The site on this type III secretion system chaperone poses a mixed chemical problem. Its strands expose hydrophobic side chains right beside acidic and basic ones, with a helix to one side and backbone groups available for hydrogen bonding. A binder, here a nanobody, has to cover the greasy parts without stranding the polar ones. All the structures and outcomes described here are model predictions, and none comes from an experiment.

Target sequence: MTDLEFLTSLIAEVGTRDDDIAGVLRTSPNSWLVRFADVDVEIEHQASRDRLVFASVIGPTLAGNREAVLEALLCYGFLWRQTGGMRMALTEPGGDVLQLFDLEAARIDLATLTNVVVNMADNTRNWRVFLAAAADAGSIAAPAQAPAVDSMIRI

Starting nanobody: QVQLVESGGGPVEAGGSLRLSCAASGRTSDIALMAWFRQAPGKEREFLSVLKWRLGTASIADSVKGRFTMSRDPAKITVYLQMNGLKPEDTAVYYCAAITLKSKYVDPGEEAFNDWGQGTQVTVSS

Modelled complex:
Amino acid sequence: MTDLEFLTSLIAEVGTRDDDIAGVLRTSPNSWLVRFADVDVEIEHQASRDRLVFASVIGPTLAGNREAVLEALLCYGFLWRQTGGMRMALTEPGGDVLQLFDLEAARIDLATLTNVVVNMADNTRNWRVFLAAAADAGSIAAPAQAPAVDSMIRI
Amino acid sequence: QVQLVESGGGPVEAGGSLRLSCAASGRTSDIALMAWFRQAPGKEREFLSVLKWRLGTASIADSVKGRFTMSRDPAKITVYLQMNGLKPEDTAVYYCAAITLKSKYVDPGEEAFNDWGQGTQVTVSS
């Protein structure tokens, strides 16, 4: 079981390694919040599986293009190999779109933690642009970094 | 600087319900956490709940879990404490408090809350 004080020290150090991070806040014995100017990334340790779970809020879906947005979110889930397991979910029916990621806490290092948090913040911003564009245009391009050539072949 | 104003307190019979509100104003863009505390006469201040402002998720203290819930309205920059099944031992002054992120790291105890409301009295009669 990974030590919570070790995790706290490591997460606090993330705040010093990137100028875009405004601060880090411990929100409970096993949870932390990393604040960017426009995005909060929550980190929670799940003791039962010794994993870190990362979350950020993209925002609400709008009624005009909700179906198309939900389809894009589900298609993004199919790309899990390319996203490394980053995925979207609703908090509840009609709720906000939430971005999720998780990994093993054992042997976590500063470089990995920092990369995950920064990538989540960037991806949150990209998906917010996507949701705003979908509300106006009705046509949707998922914020993907790499070609999805193999995503159609496997589940 | 964030100003916090609580409302919704008052007398209530045991078993009843109240909804407290806390409206925030001032430099509200920096709010990270909003919380509810209470203090009964002659007792130390007790933590009740905390809400992560941008995420909208809340945690409730075990002592009131199942009876109290915390929520927010981002448009009004307001948090609520819904109190159900009230008991005479819930009689206290209820305070709203906020943490704003001003430094690179904060591990909040009670002293980390930098802005406090004036409090609202809740009195639960038998």

Numbering runs sequentially along each chain, not by an antibody scheme. At the start, CDR1 hydrogen bonds through its backbone to target R35, CDR2 pairs K52 and R54 with target E42 and D40, and CDR3 lies along the target strand carrying V24 to R26. Each variant is compared with the parent sequence, the best design up to that point.

I99→L, in CDR3, is expected to enhance affinity greatly. Isoleucine only grazes target L25, whereas leucine settles against it. Elsewhere, binder R54 picks up target D38 and binder P108 leaves target R26. Moving the branch one carbon outward probably gives a better hydrophobic fit, and L99 is carried forward.

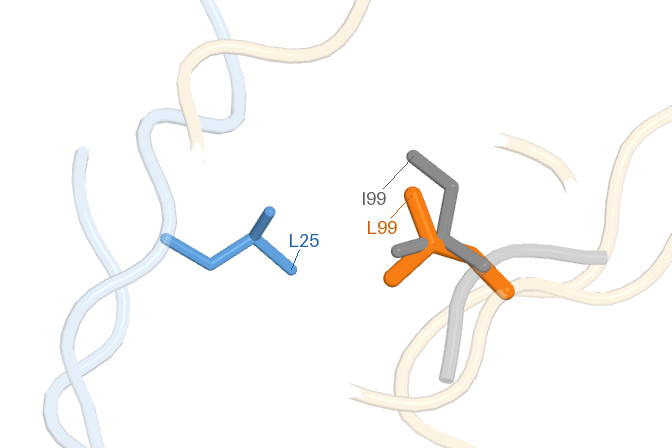
I99→L beside target L25, with the old side chain gray, the new one orange and the target blue. The close-ups each come from a single predicted structure, whose polar contacts are dashed; a bond that most other predictions lack is treated as absent in the text.

P108→E, further along CDR3, is predicted to impair binding severely. Proline's contact with target L25 gives way to a backbone hydrogen bond with target R26 and a contact with T27. Binder D107 loses its salt bridge to R26, and binder R54 leaves target D38. A second carboxylate next to D107 may cost more to bury than the new bond repays.

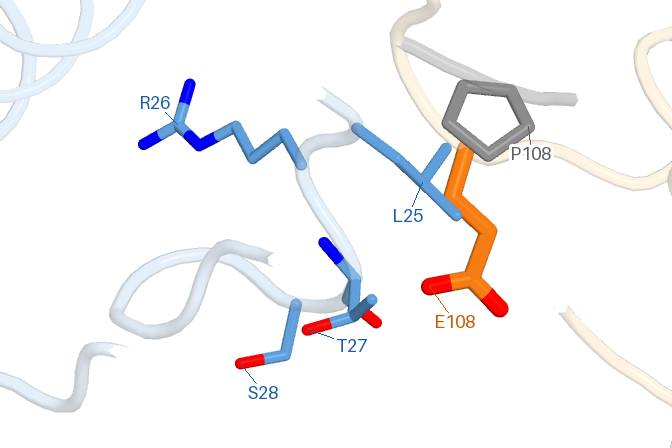
P108→E with target L25, R26, T27 and S28.

With L101→N in CDR3, the nanobody is less likely to bind, by the model. Leucine spans target G23, L25 and R35, while asparagine retains only L25. Binder A32 takes up contact with R35 as binder R54 lets go of it. A polar amide is presumably a poorer cover for this largely nonpolar patch.

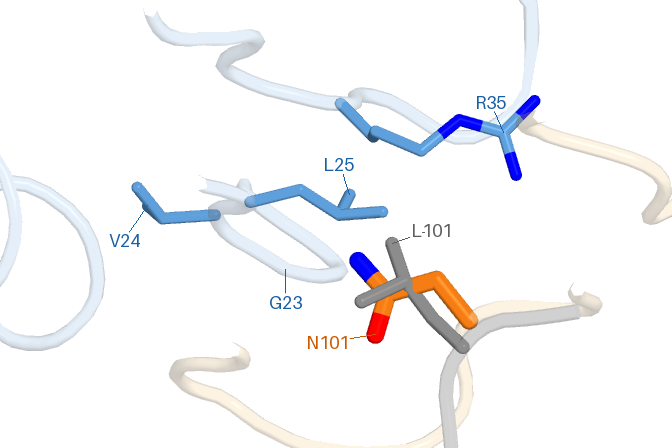
L101→N with target G23, V24, L25 and R35.

L99→G is predicted to be very damaging. With no side chain, the position loses target L25 and holds no lasting contact, and binder D107 also parts from target R26. The likely cause is an unfilled space over L25, perhaps compounded by a more flexible CDR3.

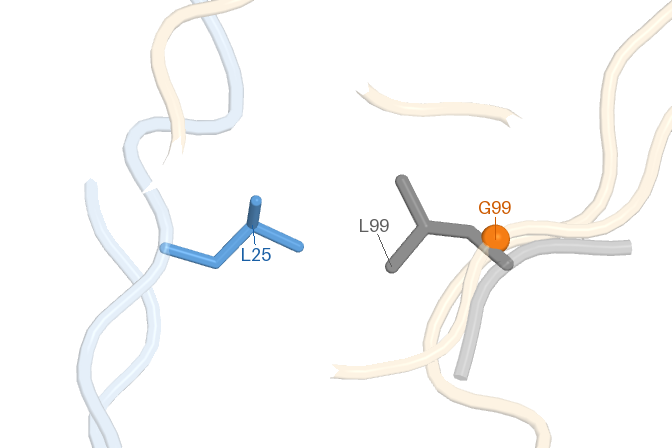
L99→G next to target L25.

In CDR2, R54→S is expected to reduce affinity sharply. Although close to the positive charge of target R35, the arginine lies against R35, D38 and D40, forms a salt bridge with D40 and hydrogen bonds to the target backbone at F36 and A37. Serine touches D40 and hydrogen bonds to target E42, but seems too short to reach the loop backbone.

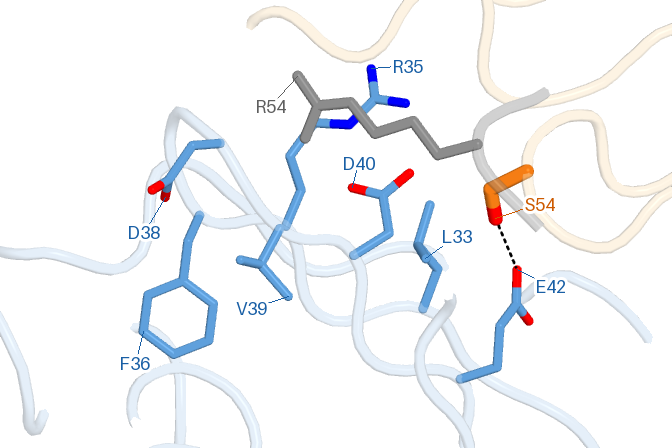
R54→S among target R35, F36, D38, D40 and E42.

P108→M is predicted to improve binding, and it joins the parent sequence. Like glutamate, methionine supplies the backbone NH that proline lacks, bonds to the backbone of target R26 and trades target L25 for T27. Binder L33 gains T27 as well, and binder Y105 gains R26. The salt bridge from binder D107 disappears again, so that loss alone cannot explain the glutamate result. The difference more plausibly lies in having a neutral, hydrophobic side chain over T27.

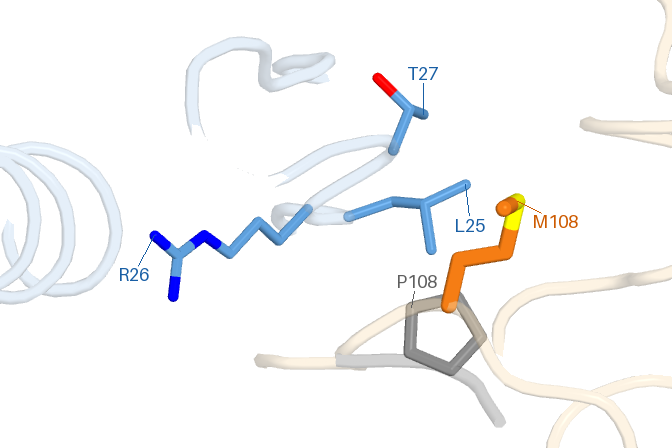
P108→M with target L25, R26 and T27.

The CDR3 variant Y105→L is much less likely to bind, by the model. Tyrosine bridges T8 and A12 on the target helix and V24 and R26 on the strand, while leucine merely brushes A12 and V24. Neighboring binder K104 also loses hydrogen bonds to the backbone of target G15 and V24, suggesting that the ring helps seat this stretch of the loop.

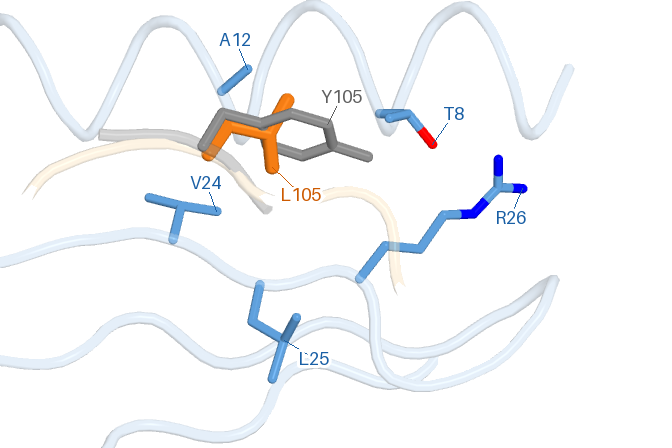
Y105→L with target T8, A12, V24 and R26.

L55→F, in CDR2, is expected to enhance affinity. Leucine reaches target E42, S56 and V57. Phenylalanine keeps these and adds target L33, D40, A55 and L98, though binder K52 slips off target T27. The broad, flat ring appears to cover this face of the sheet more completely, and F55 is carried forward.

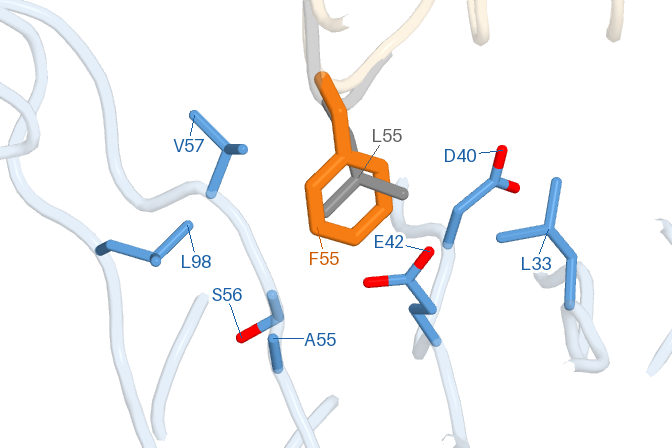
L55→F against target L33, D40, E42, A55, S56, V57 and L98.

Y105→V is predicted to impair binding badly. Of the tyrosine's target partners, only A12 remains, with T8, V24 and R26 all lost. Valine is hydrophobic, but probably far too small to connect helix and strand.

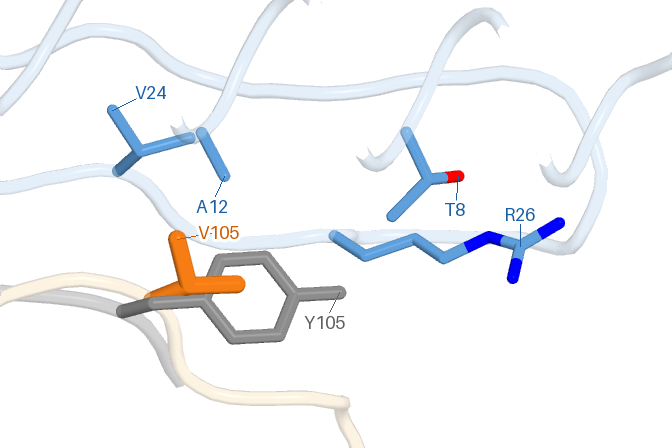
Y105→V beside target T8, A12, V24 and R26.

The replacement Y105→Q is expected to reduce affinity greatly. Glutamine keeps just a glancing contact with target V24, and the effect spreads: binder V106 loses target L25, binder D107 loses target R26, and the backbone bond from binder M108 to R26 breaks. Length and polarity apparently cannot substitute for a rigid ring.

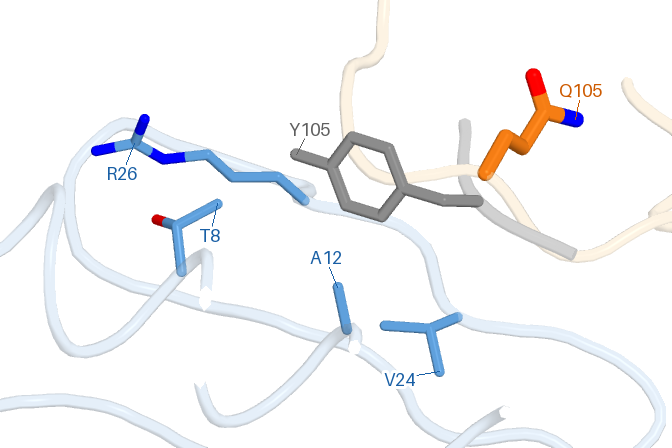
Y105→Q with target T8, A12, V24 and R26.

D107→Q, in CDR3, is predicted to be tolerated, with essentially no change. Either side chain rests against target R26. The salt bridge is already absent from the parent sequence, which may be why removing the charge matters so little. D107 stays.

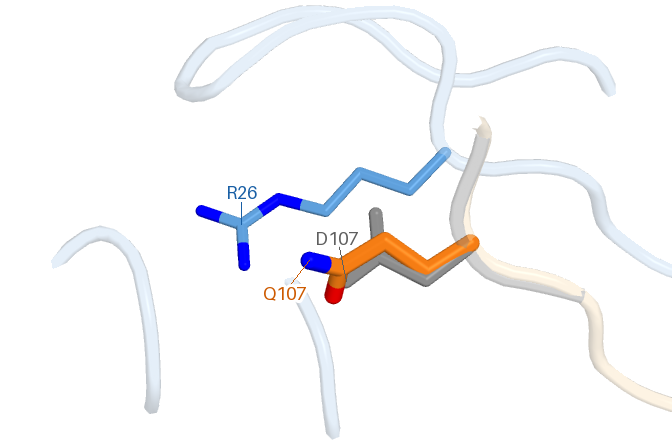
D107→Q alongside target R26.

R54→F is predicted to be highly damaging. The arginine's salt bridge to target D40 goes, along with its bonds to the target backbone at F36, A37 and, in this parent sequence, V39. The nanobody shifts on the target, placing the ring on target V57 and L98, and binder K52 switches its salt bridge from target E42 to E44. This suggests that R54 helps fix the position of CDR2.

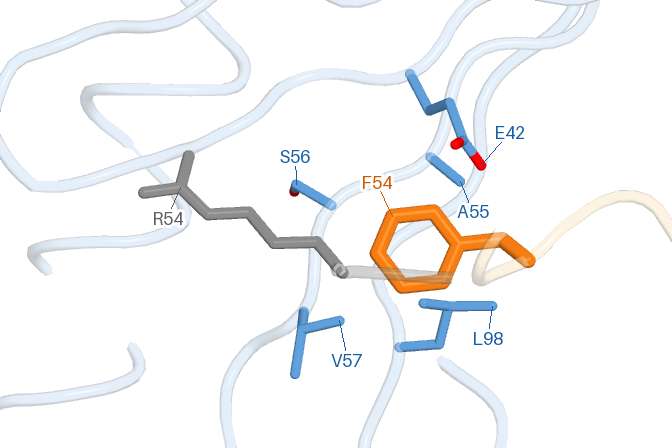
R54→F near target E42, V57 and L98, with the old binder superimposed on the new pose.

Reversing the charge with R54→D makes the nanobody less likely to bind, by the model. Aspartate gives up the backbone bonds and sits near the like charge of target D40, while binder F55 and L101 each lose hydrophobic contact. It does form a salt bridge with target R128, which may be why the penalty is milder than with phenylalanine.

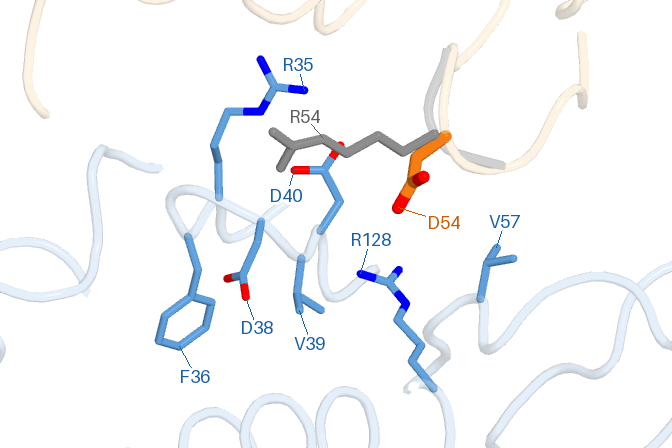
R54→D with target R35, F36, D38, D40 and R128.

In the binder's CDR1, L33→Y is expected to reduce affinity markedly. Both side chains touch target L25 and T27, so the direct contacts do not explain the result. Binder K52 and F55 lose the target's own L33 and binder D107 loses target R26, although binder M108 gains L25. Possibly the larger ring crowds its neighbors out of place.

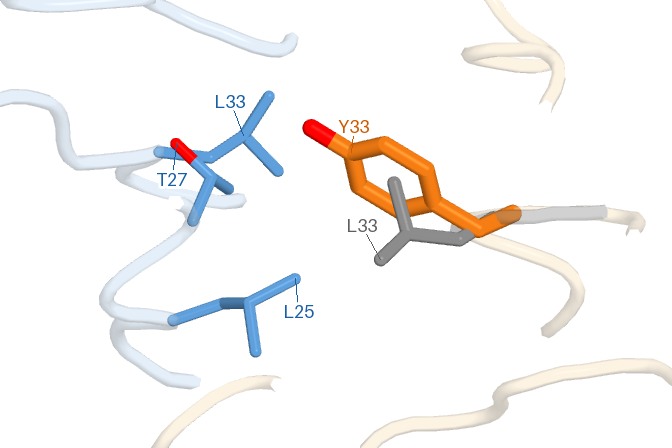
Binder L33→Y with target L25, T27 and L33.

F55→I is predicted to impair binding severely. Isoleucine holds only target E42 and V57, surrendering target L33, D40, A55, S56 and L98. As with the original leucine, an aliphatic side chain seems unable to cover what the ring covers.

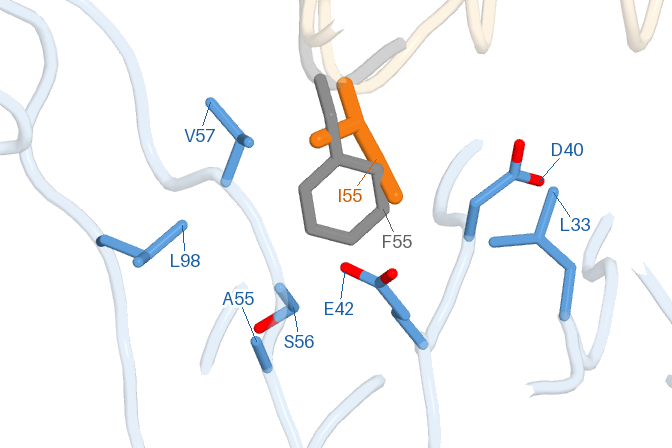
F55→I over target L33, D40, E42, V57 and L98.

F55→Y is predicted to be damaging, though less so than isoleucine. Tyrosine keeps all the ring's contacts and adds hydrogen bonds to the target backbone at D40, E42 and A55, while binder L33 loses target T27. The contacts offer little explanation, but stripping water from the hydroxyl may cost more than its bonds return.

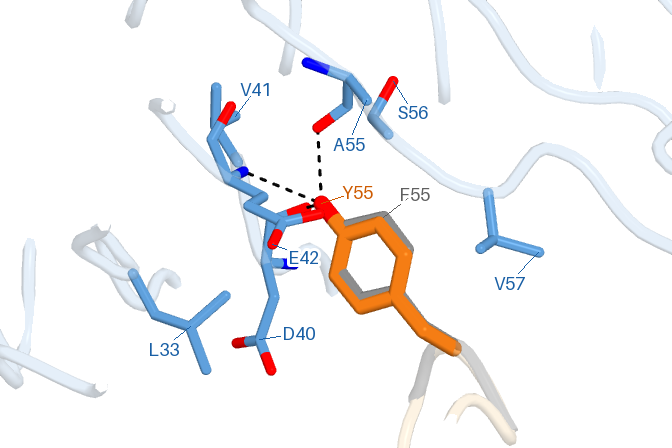
F55→Y with target L33, D40, E42, A55 and V57.

With R54→W, the nanobody is far less likely to bind, by the model. Tryptophan only skims target R35, D40 and V57, making neither the salt bridge nor the backbone bonds, and binder L101 loses target L25. Bulk seems no substitute for arginine's charge and array of hydrogen bond donors.

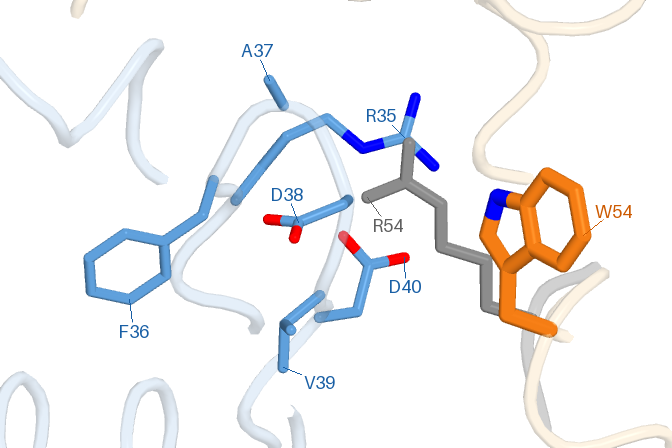
R54→W beside target residues R35 through D40.

S103→Y, in CDR3, is expected to leave affinity about the same. Serine grazes target A22, and tyrosine does little more, brushing A22 and G23. The position appears to lie at the rim of the interface, and S103 is retained.

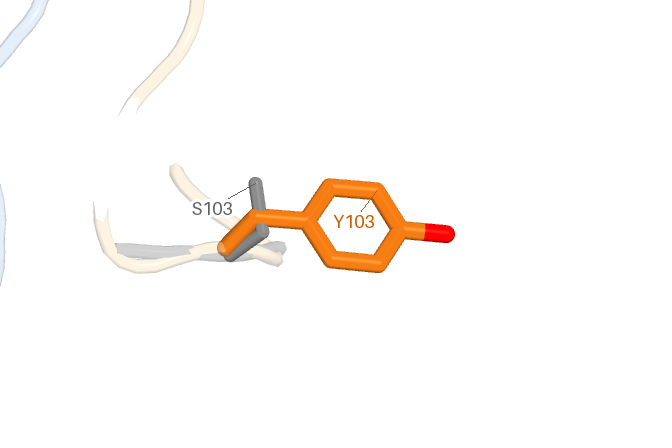
S103→Y, with no target residue near enough to be drawn.

The best design overall is I99→L + P108→M + L55→F. It is much more likely to bind than the starting nanobody, by the model, and its interface is predicted with confidence.

Final sequence: QVQLVESGGGPVEAGGSLRLSCAASGRTSDIALMAWFRQAPGKEREFLSVLKWRFGTASIADSVKGRFTMSRDPAKITVYLQMNGLKPEDTAVYYCAALTLKSKYVDMGEEAFNDWGQGTQVTVSS

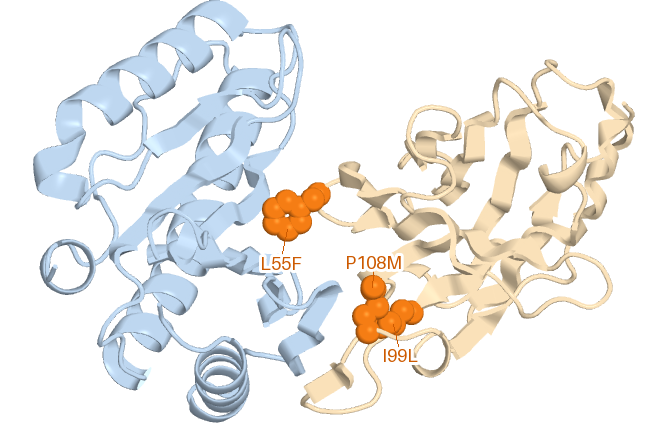
The final complex, with the target pale blue, the binder pale orange and the side chains of F55, L99 and M108 as orange spheres.

The predictions favor a binder that combines backbone pairing with closely fitted side chains. Binder K104, V106 and M108 hydrogen bond through their backbones to target V24 and R26. Position 108 does best with a free NH and a hydrophobic side chain over target T27, and position 105 with a tyrosine linking the target's helix and strand. Around target L25, leucine is preferred to the alternatives tried at binder positions 33, 99 and 101. In CDR2, the preference is for arginine at 54, engaging target D40 and the adjacent loop backbone, and phenylalanine at 55, lying across the sheet. Binder positions 103 and 107 each accept the one replacement tried.

The predictions argue against replacing binder R54 or Y105, removing the side chain at 99, or placing an acid at 108, an amide at 101 or a bulky ring at 33. At 55 they disfavor both aliphatic side chains and an added hydroxyl, a reminder that extra hydrogen bonds do not by themselves improve predicted binding.